# Reshaping a nanobody's interface with the receptor-like kinase At3g14840

The target was a 79-residue portion of At3g14840, a probable leucine-rich repeat receptor-like serine/threonine-protein kinase from rosid plants.

Target sequence: MTALTSLSIATNSFSGPIPKELGNLKELTMLAFGSNNFSGTLPPELGNLVKLKELYMDSCRFSGEIPSTFAKLTNMQLL

Starting nanobody (VHH): QVQLQESGGGLVQAGGSLRLSCAVSGIIVSKNVIYWYRQAPGKQRELVAIILEHGFTMYADSAKGRFTISRDNTKNTVYLQMDNLKPEDTAVYYCNAERGSKHYWGQGTQVTVSS

Backbone model:
């Protein structure tokens, strides 16, 4: 079975909060949602992506602090 | 080999509805990410909706509340139900499948919304 390891929806017109369900994609090594109109706080469920190496979240409208669950993402670079 | 074939486009009055179909072969739609894009004349292609391999869906701001992406795994087909159509929705609509960092495109289907 091939599970998704890379997902990019960057540079589009998405809005609202990042769905917590993205935390179910546990094989992801790269996730990109920058350059959109996403807002609100980042869902703590993204901390479940323990294989994540790259997260692109620039140029959105997020507020609040990075969730404490991101401490589990020991290989991750925030970009 | 991967093939995607869009159908269901046409001319519709503003406020109307259309359902687009994307028949897929060579890729199993329930095991891959399927996208709907659209491109209006003179504009960049834009992502409209996504259905993930687990069935989770996401929508661009322009589609939220009006469009619904879905799939029928027995027919290996993905749909875009478009309700409350506006002239701004006029575009060629493309489905796209992603496998192994490679994207496969259909030929597109024209949607024209008249006022």
């Amino acid at each position: 079975m091939t599970a998704l390891t890379s997902l990019s929806i960057a540079t589009n017109s998405f809005s609202g909060p990042i769905p917590k369900e993205l935390g179910n994609l546990k094989e992801l090594t790269m996730l990109a949602f920058g350059s959109n109109n996403f807002s609100g706080t980042l869902p703590p469920e993204l901390g479940n992506l323990v294989k994540l190496k790259e997260l692109y979240m620039d140029s959105c409208r997020f507020s609040g602090e990075i969730p404490s669950t991101f401490a589990k993402l020991t290989n991750m670079q925030l970009l | 080999q991967v093939q995607l074939q869009e159908s269901g486009g046409g001319l519709v009055q503003a406020g109307g509805s259309l359902r687009l179909s994307c028949a897929v072969s060579g890729i199993i739609v329930s095991k891959n990410v399927i996208y709907w894009y659209r491109q209006a004349p003179g504009k960049q292609r834009e992502l409209v909706a996504i259905i993930l391999e687990h069935g989770f869906t996401m929508y661009a701001d322009s589609a939220k509340g009006r469009f619904t992406i879905s799939r029928d795994n027995t027919k290996n087909t993905v749909y875009l139900q478009m309700d409350n159509l506006k002239p701004e929705d006029t575009a060629v609509y493309y489905c796209n499948a992603e496998r192994g960092s490679k994207h496969y495109w259909g030929q597109g289907t024209q949607v024209t919304v008249s006022s």

Numbering runs sequentially along each chain, not by an antibody scheme. Nothing here was measured; every structure and effect was predicted.

The target site mixed hydrophobic residues, including L4, L7, I9, F14, P19 and F38, with polar ones such as S13, S15 and E21. The nanobody met it mainly through CDR2 and nearby framework. Each variant introduced substitutions into the parent sequence, meaning the best nanobody up to that point, which stayed unchanged unless noted.

## CDR2 and the surface around target I9 and P19

H54N+M58L altered a histidine grazing target N24 and L25 and a methionine resting on target I9, P19 and F38. Its predicted effect was to reduce binding. No reliable complex emerged, and neither substitution could be blamed individually.

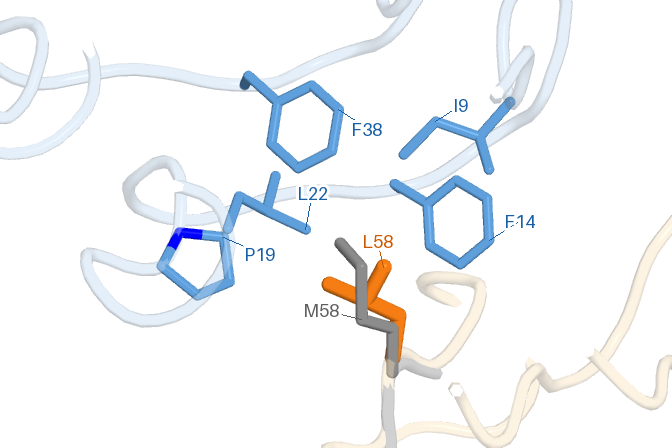
M58L near target I9, P19 and F38, with the old side chain gray, the new one orange and target residues blue. Here and below, any dashes link polar atoms that lie close in one sampled model; the text counts only contacts that most of the models share.

I50E+L52F+E53D+F56L changed the residues covering target I9, F14, L7, P19 and E21, along with E53, which hydrogen-bonded to the target L4 backbone. The variant was predicted to be affinity-lowering. Its placement was uncertain, but a carboxylate against I9 and F14 was a plausible liability.

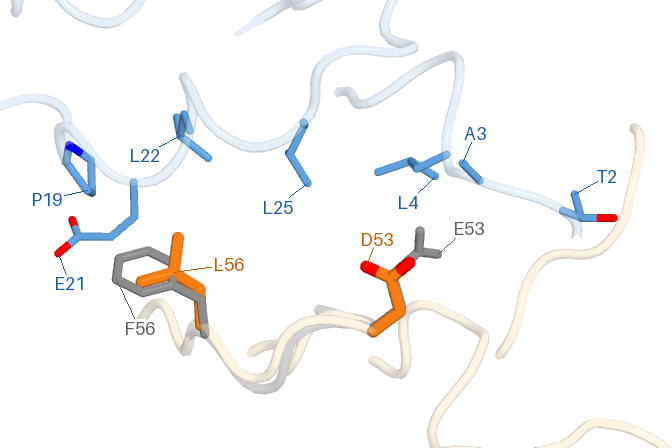
F56L and E53D overlaid on the parent pose, near target L4, P19 and E21.

V33H+E53D+F56T+E98V replaced both partners of target L4, the ring on target P19 and E21, and a glutamate skimming target S6. The modelled interface was plausibly less stable. No dependable geometry was available to explain why.

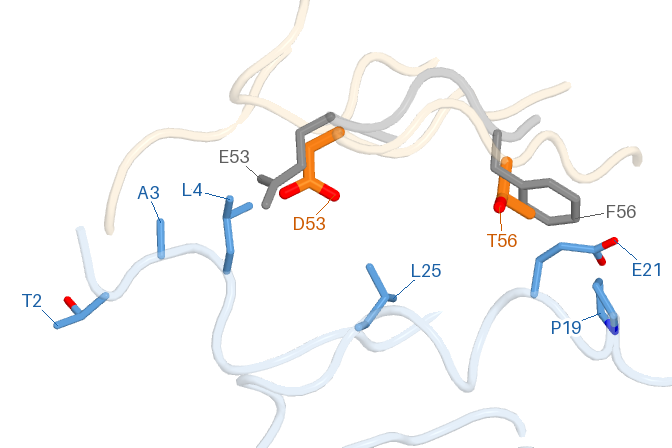
E53D and F56T near target L4, P19 and E21.

V33Y+L52Y put tyrosines where aliphatic side chains had met target L4 and L7. The prediction: affinity-reducing. The binding mode was unresolved, though the rings may have been too bulky.

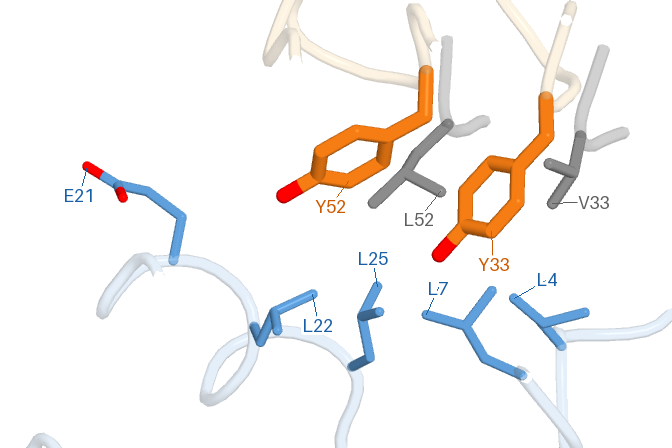
V33Y and L52Y near target L4 and L7.

I50Q+H54W+F56W+Y59F changed close contacts with target I9, F14, P19 and E21, and faint ones with N24, L25 and F14. Together, the substitutions weakened predicted binding. Without a trustworthy structure, polarity at 50 and tryptophan crowding remained only possibilities.

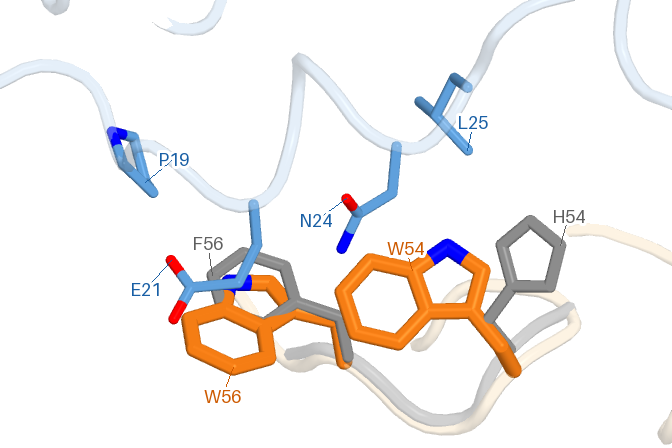
H54W and F56W overlaid on the parent pose, near target P19, E21, N24 and L25.

I50T+E53I+M58F+Y59T altered the cover over target I9, F14, P19 and F38, the hydrogen-bond partner of target L4, and a tyrosine brushing F14. This variant was computed to lower affinity. It could not be placed reliably, although isoleucine cannot make glutamate's side-chain hydrogen bond.

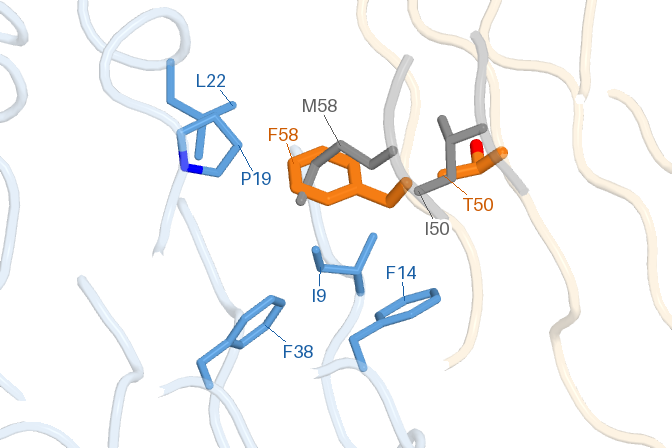
M58F and I50T near target I9, F14 and F38.

F56Y+E98S added a hydroxyl to the ring on target P19 and E21 and shortened the glutamate near target S6. The resulting interface was expected to be less stable. The arrangement was uncertain, leaving the cause unexplained.

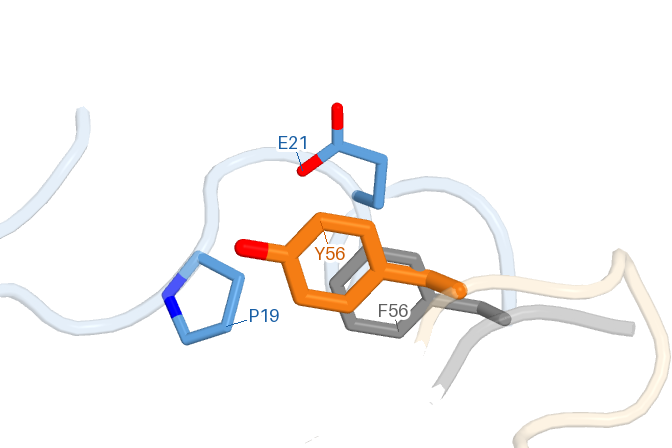
F56Y beside target P19 and E21.

Y59L replaced a tyrosine that only brushed target F14. The prediction for Y59L: roughly affinity-neutral. Leucine made the same glancing contact, suggesting that the ring contributed little. The parent sequence kept Y59.

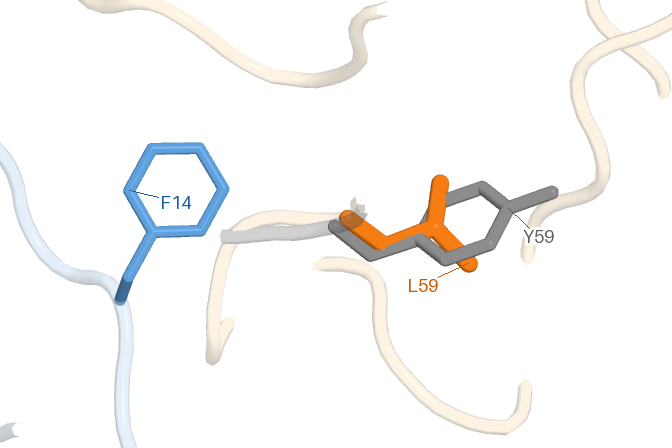
Y59L beside target F14.

L52M+F56W+M58F+E98N changed the residues lying on target L7, P19, E21, I9 and F38, plus the one near target S6. The net effect was to reduce predicted binding. No convincing complex formed in the model; added aromatic bulk around P19 may have fitted poorly.

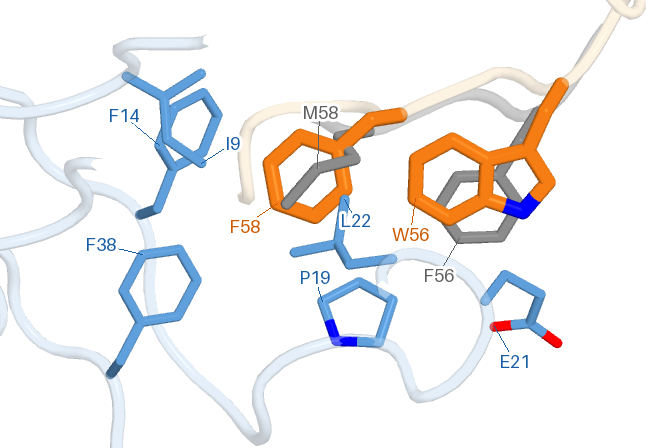
M58F and F56W near target I9, P19, E21 and F38.

## The target's short helix and N-terminal loop

F56I exchanged the ring on target P19 and E21 for a branched aliphatic side chain. The variant was predicted to be affinity-enhancing and became the parent sequence. I56 gave up target P19, kept E21 and reached L22 and L25. Its compact hydrophobic shape probably fitted against these leucines better than a flat ring could.

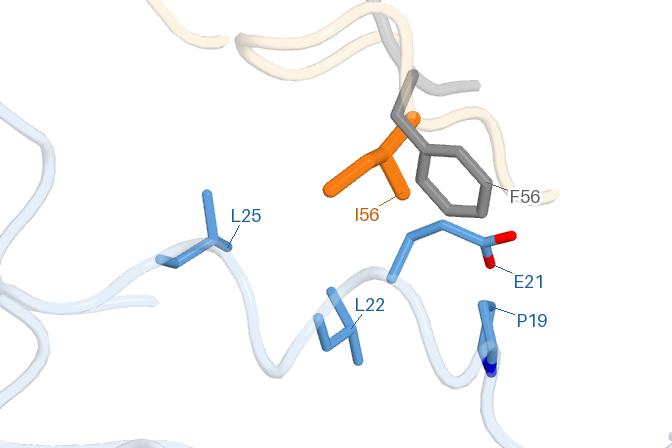
F56I among target P19, E21, L22 and L25.

H54L+R99S replaced a histidine now resting on target N24 and a CDR3 arginine with no persistent target contact. The modelled interface was plausibly far more stable, and both substitutions were carried forward. L54 lay against target T2, N24 and L25. Binder E53 left target L25, gaining contact with T2 and a hydrogen bond to the A3 backbone, while binder K31 lost target M1. Leucine may have bridged the helix and N-terminal loop while positioning E53, but its contribution was not separated from that of R99S.

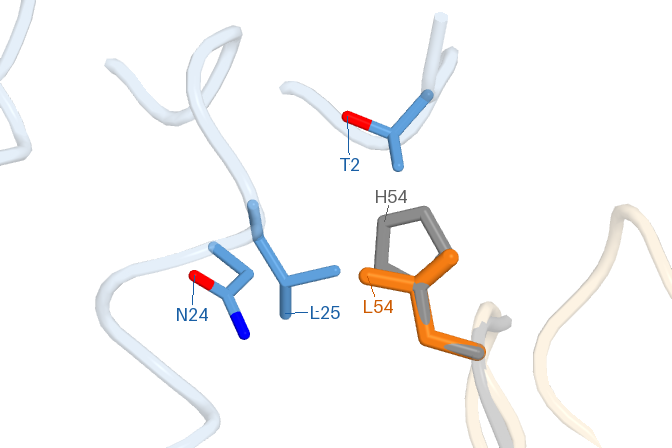
H54L among target T2, N24 and L25.

E53D+L54Y shortened the glutamate bonded to the target A3 and L4 backbone and enlarged the leucine on target T2, N24 and L25. The computed verdict: affinity-reducing. D53 merely grazed target L25, and Y54 kept N24 and L25 but lost T2. Aspartate may have lacked the reach, or tyrosine may have displaced it.

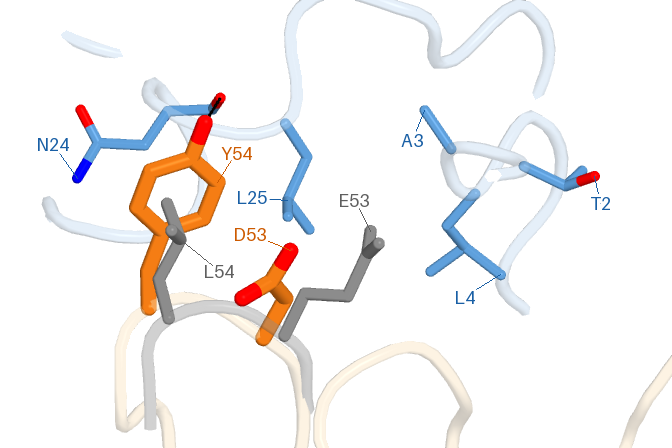
L54Y and E53D near target T2, A3, L4, N24 and L25.

Y35F+I50T+L54R+T57A changed light contacts with target L7, S8 and P19, the isoleucine on target I9 and F14, and the leucine on target T2, N24 and L25. The combination sharply reduced predicted binding. Its geometry was unresolved, but polar replacements at 50 and 54 plausibly sacrificed hydrophobic packing.

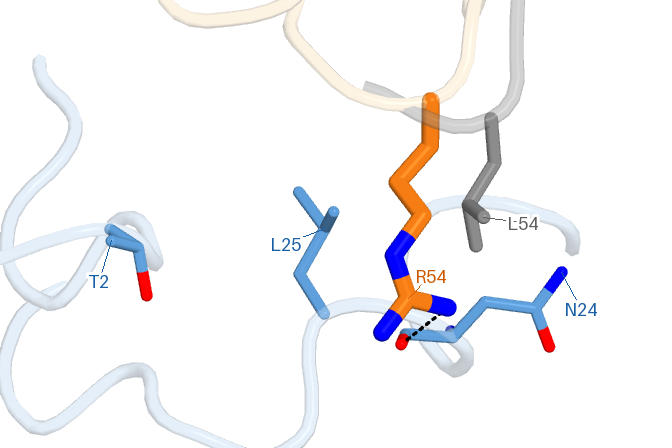
L54R near target T2, N24 and L25.

## The periphery and the CDR2 contact face

G100R introduced arginine at a CDR3 position without lasting target contact. The variant was predicted to be about affinity-preserving and was not retained. Arginine found no steady partner either, consistent with a position outside the interface.

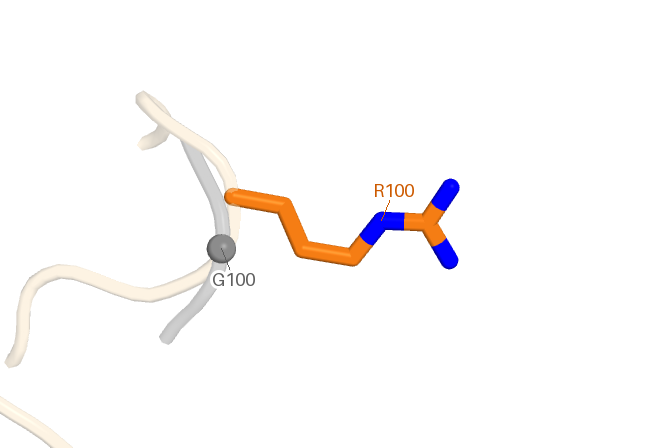
G100R, with no target residue close enough to draw.

L54Y alone replaced the leucine spanning target T2, N24 and L25. The interface afterward was modelled as less stable. Y54 lost target T2, and binder E53 lost both T2 and its hydrogen bonds to A3 and L4. New contacts from binder K31, I56 and D61 to target M1, P19 and N37, respectively, did not compensate. The larger ring apparently disturbed its neighbor even with glutamate retained, so the earlier E53D+L54Y loss could not be assigned to aspartate alone.

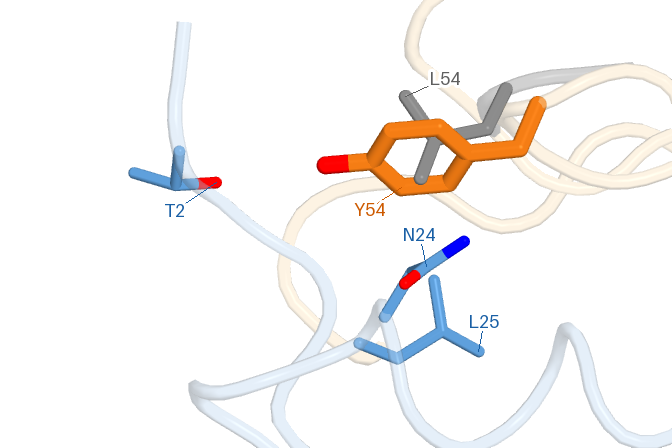
L54Y near target T2, N24 and L25.

V33T+I50F+L52W+E53I altered the side chains on target L4, I9, F14 and L7, and the glutamate gripping the target's N-terminal backbone. The prediction: strongly affinity-reducing. No credible placement was found; crowding and lost hydrogen bonds were both possible causes.

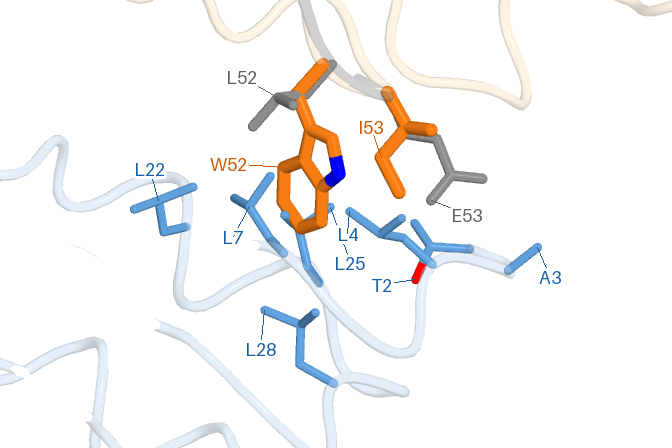
L52W and E53I overlaid on the parent pose, near target A3, L4 and L7.

I34N+G55D+T57L+S101G changed residues with no sustained target contact, apart from T57 brushing target P19. Together they boosted predicted binding, and all entered the parent sequence. None of the new residues steadily touched the target, although binder E53 gained packing against target L4. An indirect change in loop shape was possible, but the contacts did not reveal which substitution mattered.

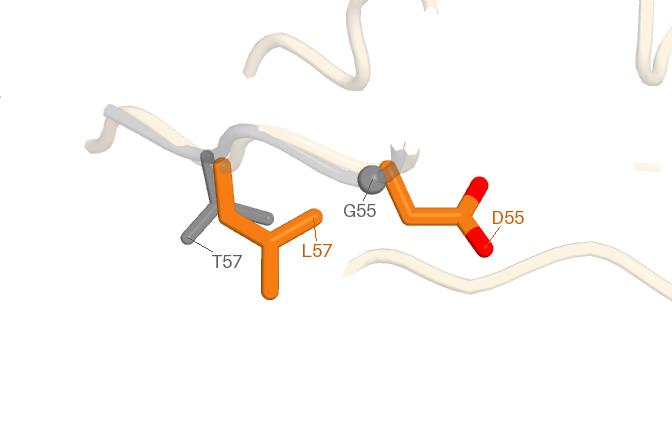
T57L and G55D, with no target residue close enough to draw.

I50F+L52I+E53N+E98H replaced the partners of target I9, F14 and L7, the glutamate holding target T2, A3 and L4, and another skimming L4 and S6. The variant was predicted to lower affinity greatly. F50 and H98 kept their predecessors' contacts, but I52 moved from target L7 to L25 and N53 had no stable partner. Binder L54 lost target T2, N24 and L25, while binder D55 gained target E21. Disengagement of positions 53 and 54 was the likeliest explanation.

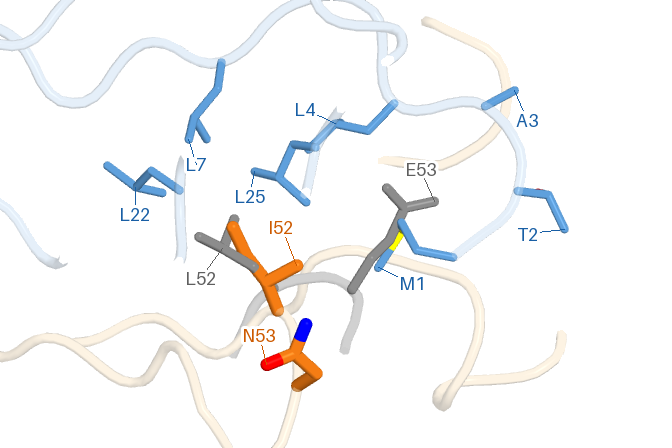
L52I and E53N near target T2, A3, L4, L7 and L25.

I50M+I56W replaced the isoleucines on target I9 and F14 and on target E21, L22 and L25. The computed interface was plausibly much less stable. No reliable structure showed why, though tryptophan may have overfilled the space beside the helix.

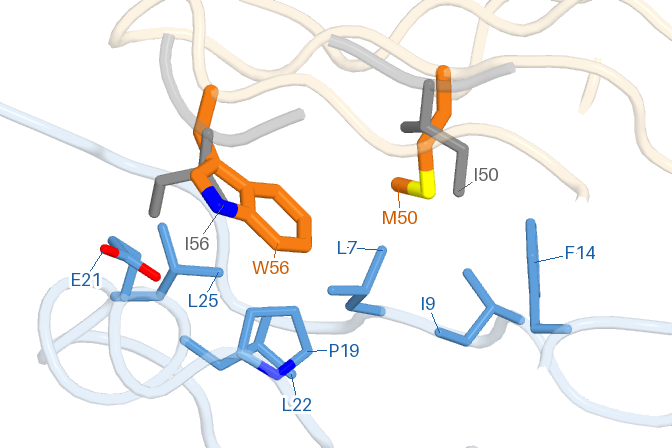
I56W and I50M near target I9, F14, E21, L22 and L25.

## The whole interface

The best design carried I34N+H54L+G55D+F56I+T57L+R99S+S101G. It was predicted to bind far better than the starting nanobody, with a confidently modelled interface.

Final sequence: QVQLQESGGGLVQAGGSLRLSCAVSGIIVSKNVNYWYRQAPGKQRELVAIILELDILMYADSAKGRFTISRDNTKNTVYLQMDNLKPEDTAVYYCNAESGGKHYWGQGTQVTVSS

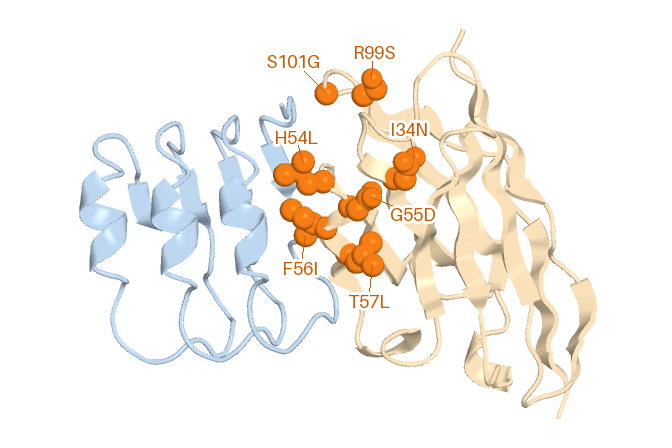
The final complex, with the target pale blue, the binder pale orange and side chains that differ from the start as orange spheres.

The predictions favored a binder face of moderately sized, nonaromatic hydrophobic residues. Binder V33 and L52 met target L4 and L7, while binder L47, I50, M58 and A60 covered the patch around target I9 and F14. Beside the helix, isoleucine was preferred to phenylalanine at binder position 56, and leucine to tyrosine at 54, each shown by a single substitution.

Polar anchors flanked this face in the favored model. Binder E53 hydrogen-bonded to the backbone of target A3 and L4. Framework D61 bonded to target S13 and S15, and K64 to S15, though neither was varied. Binder positions 59 and 100 tolerated the single changes tried.

The predictions argued against large rings at binder positions 52, 54 and 56, and against replacing V33, I50, E53 or M58, although most of that evidence came from combined substitutions. Overall, they favored compact aliphatic packing that left the glutamate at 53 within reach of the target's N-terminal backbone.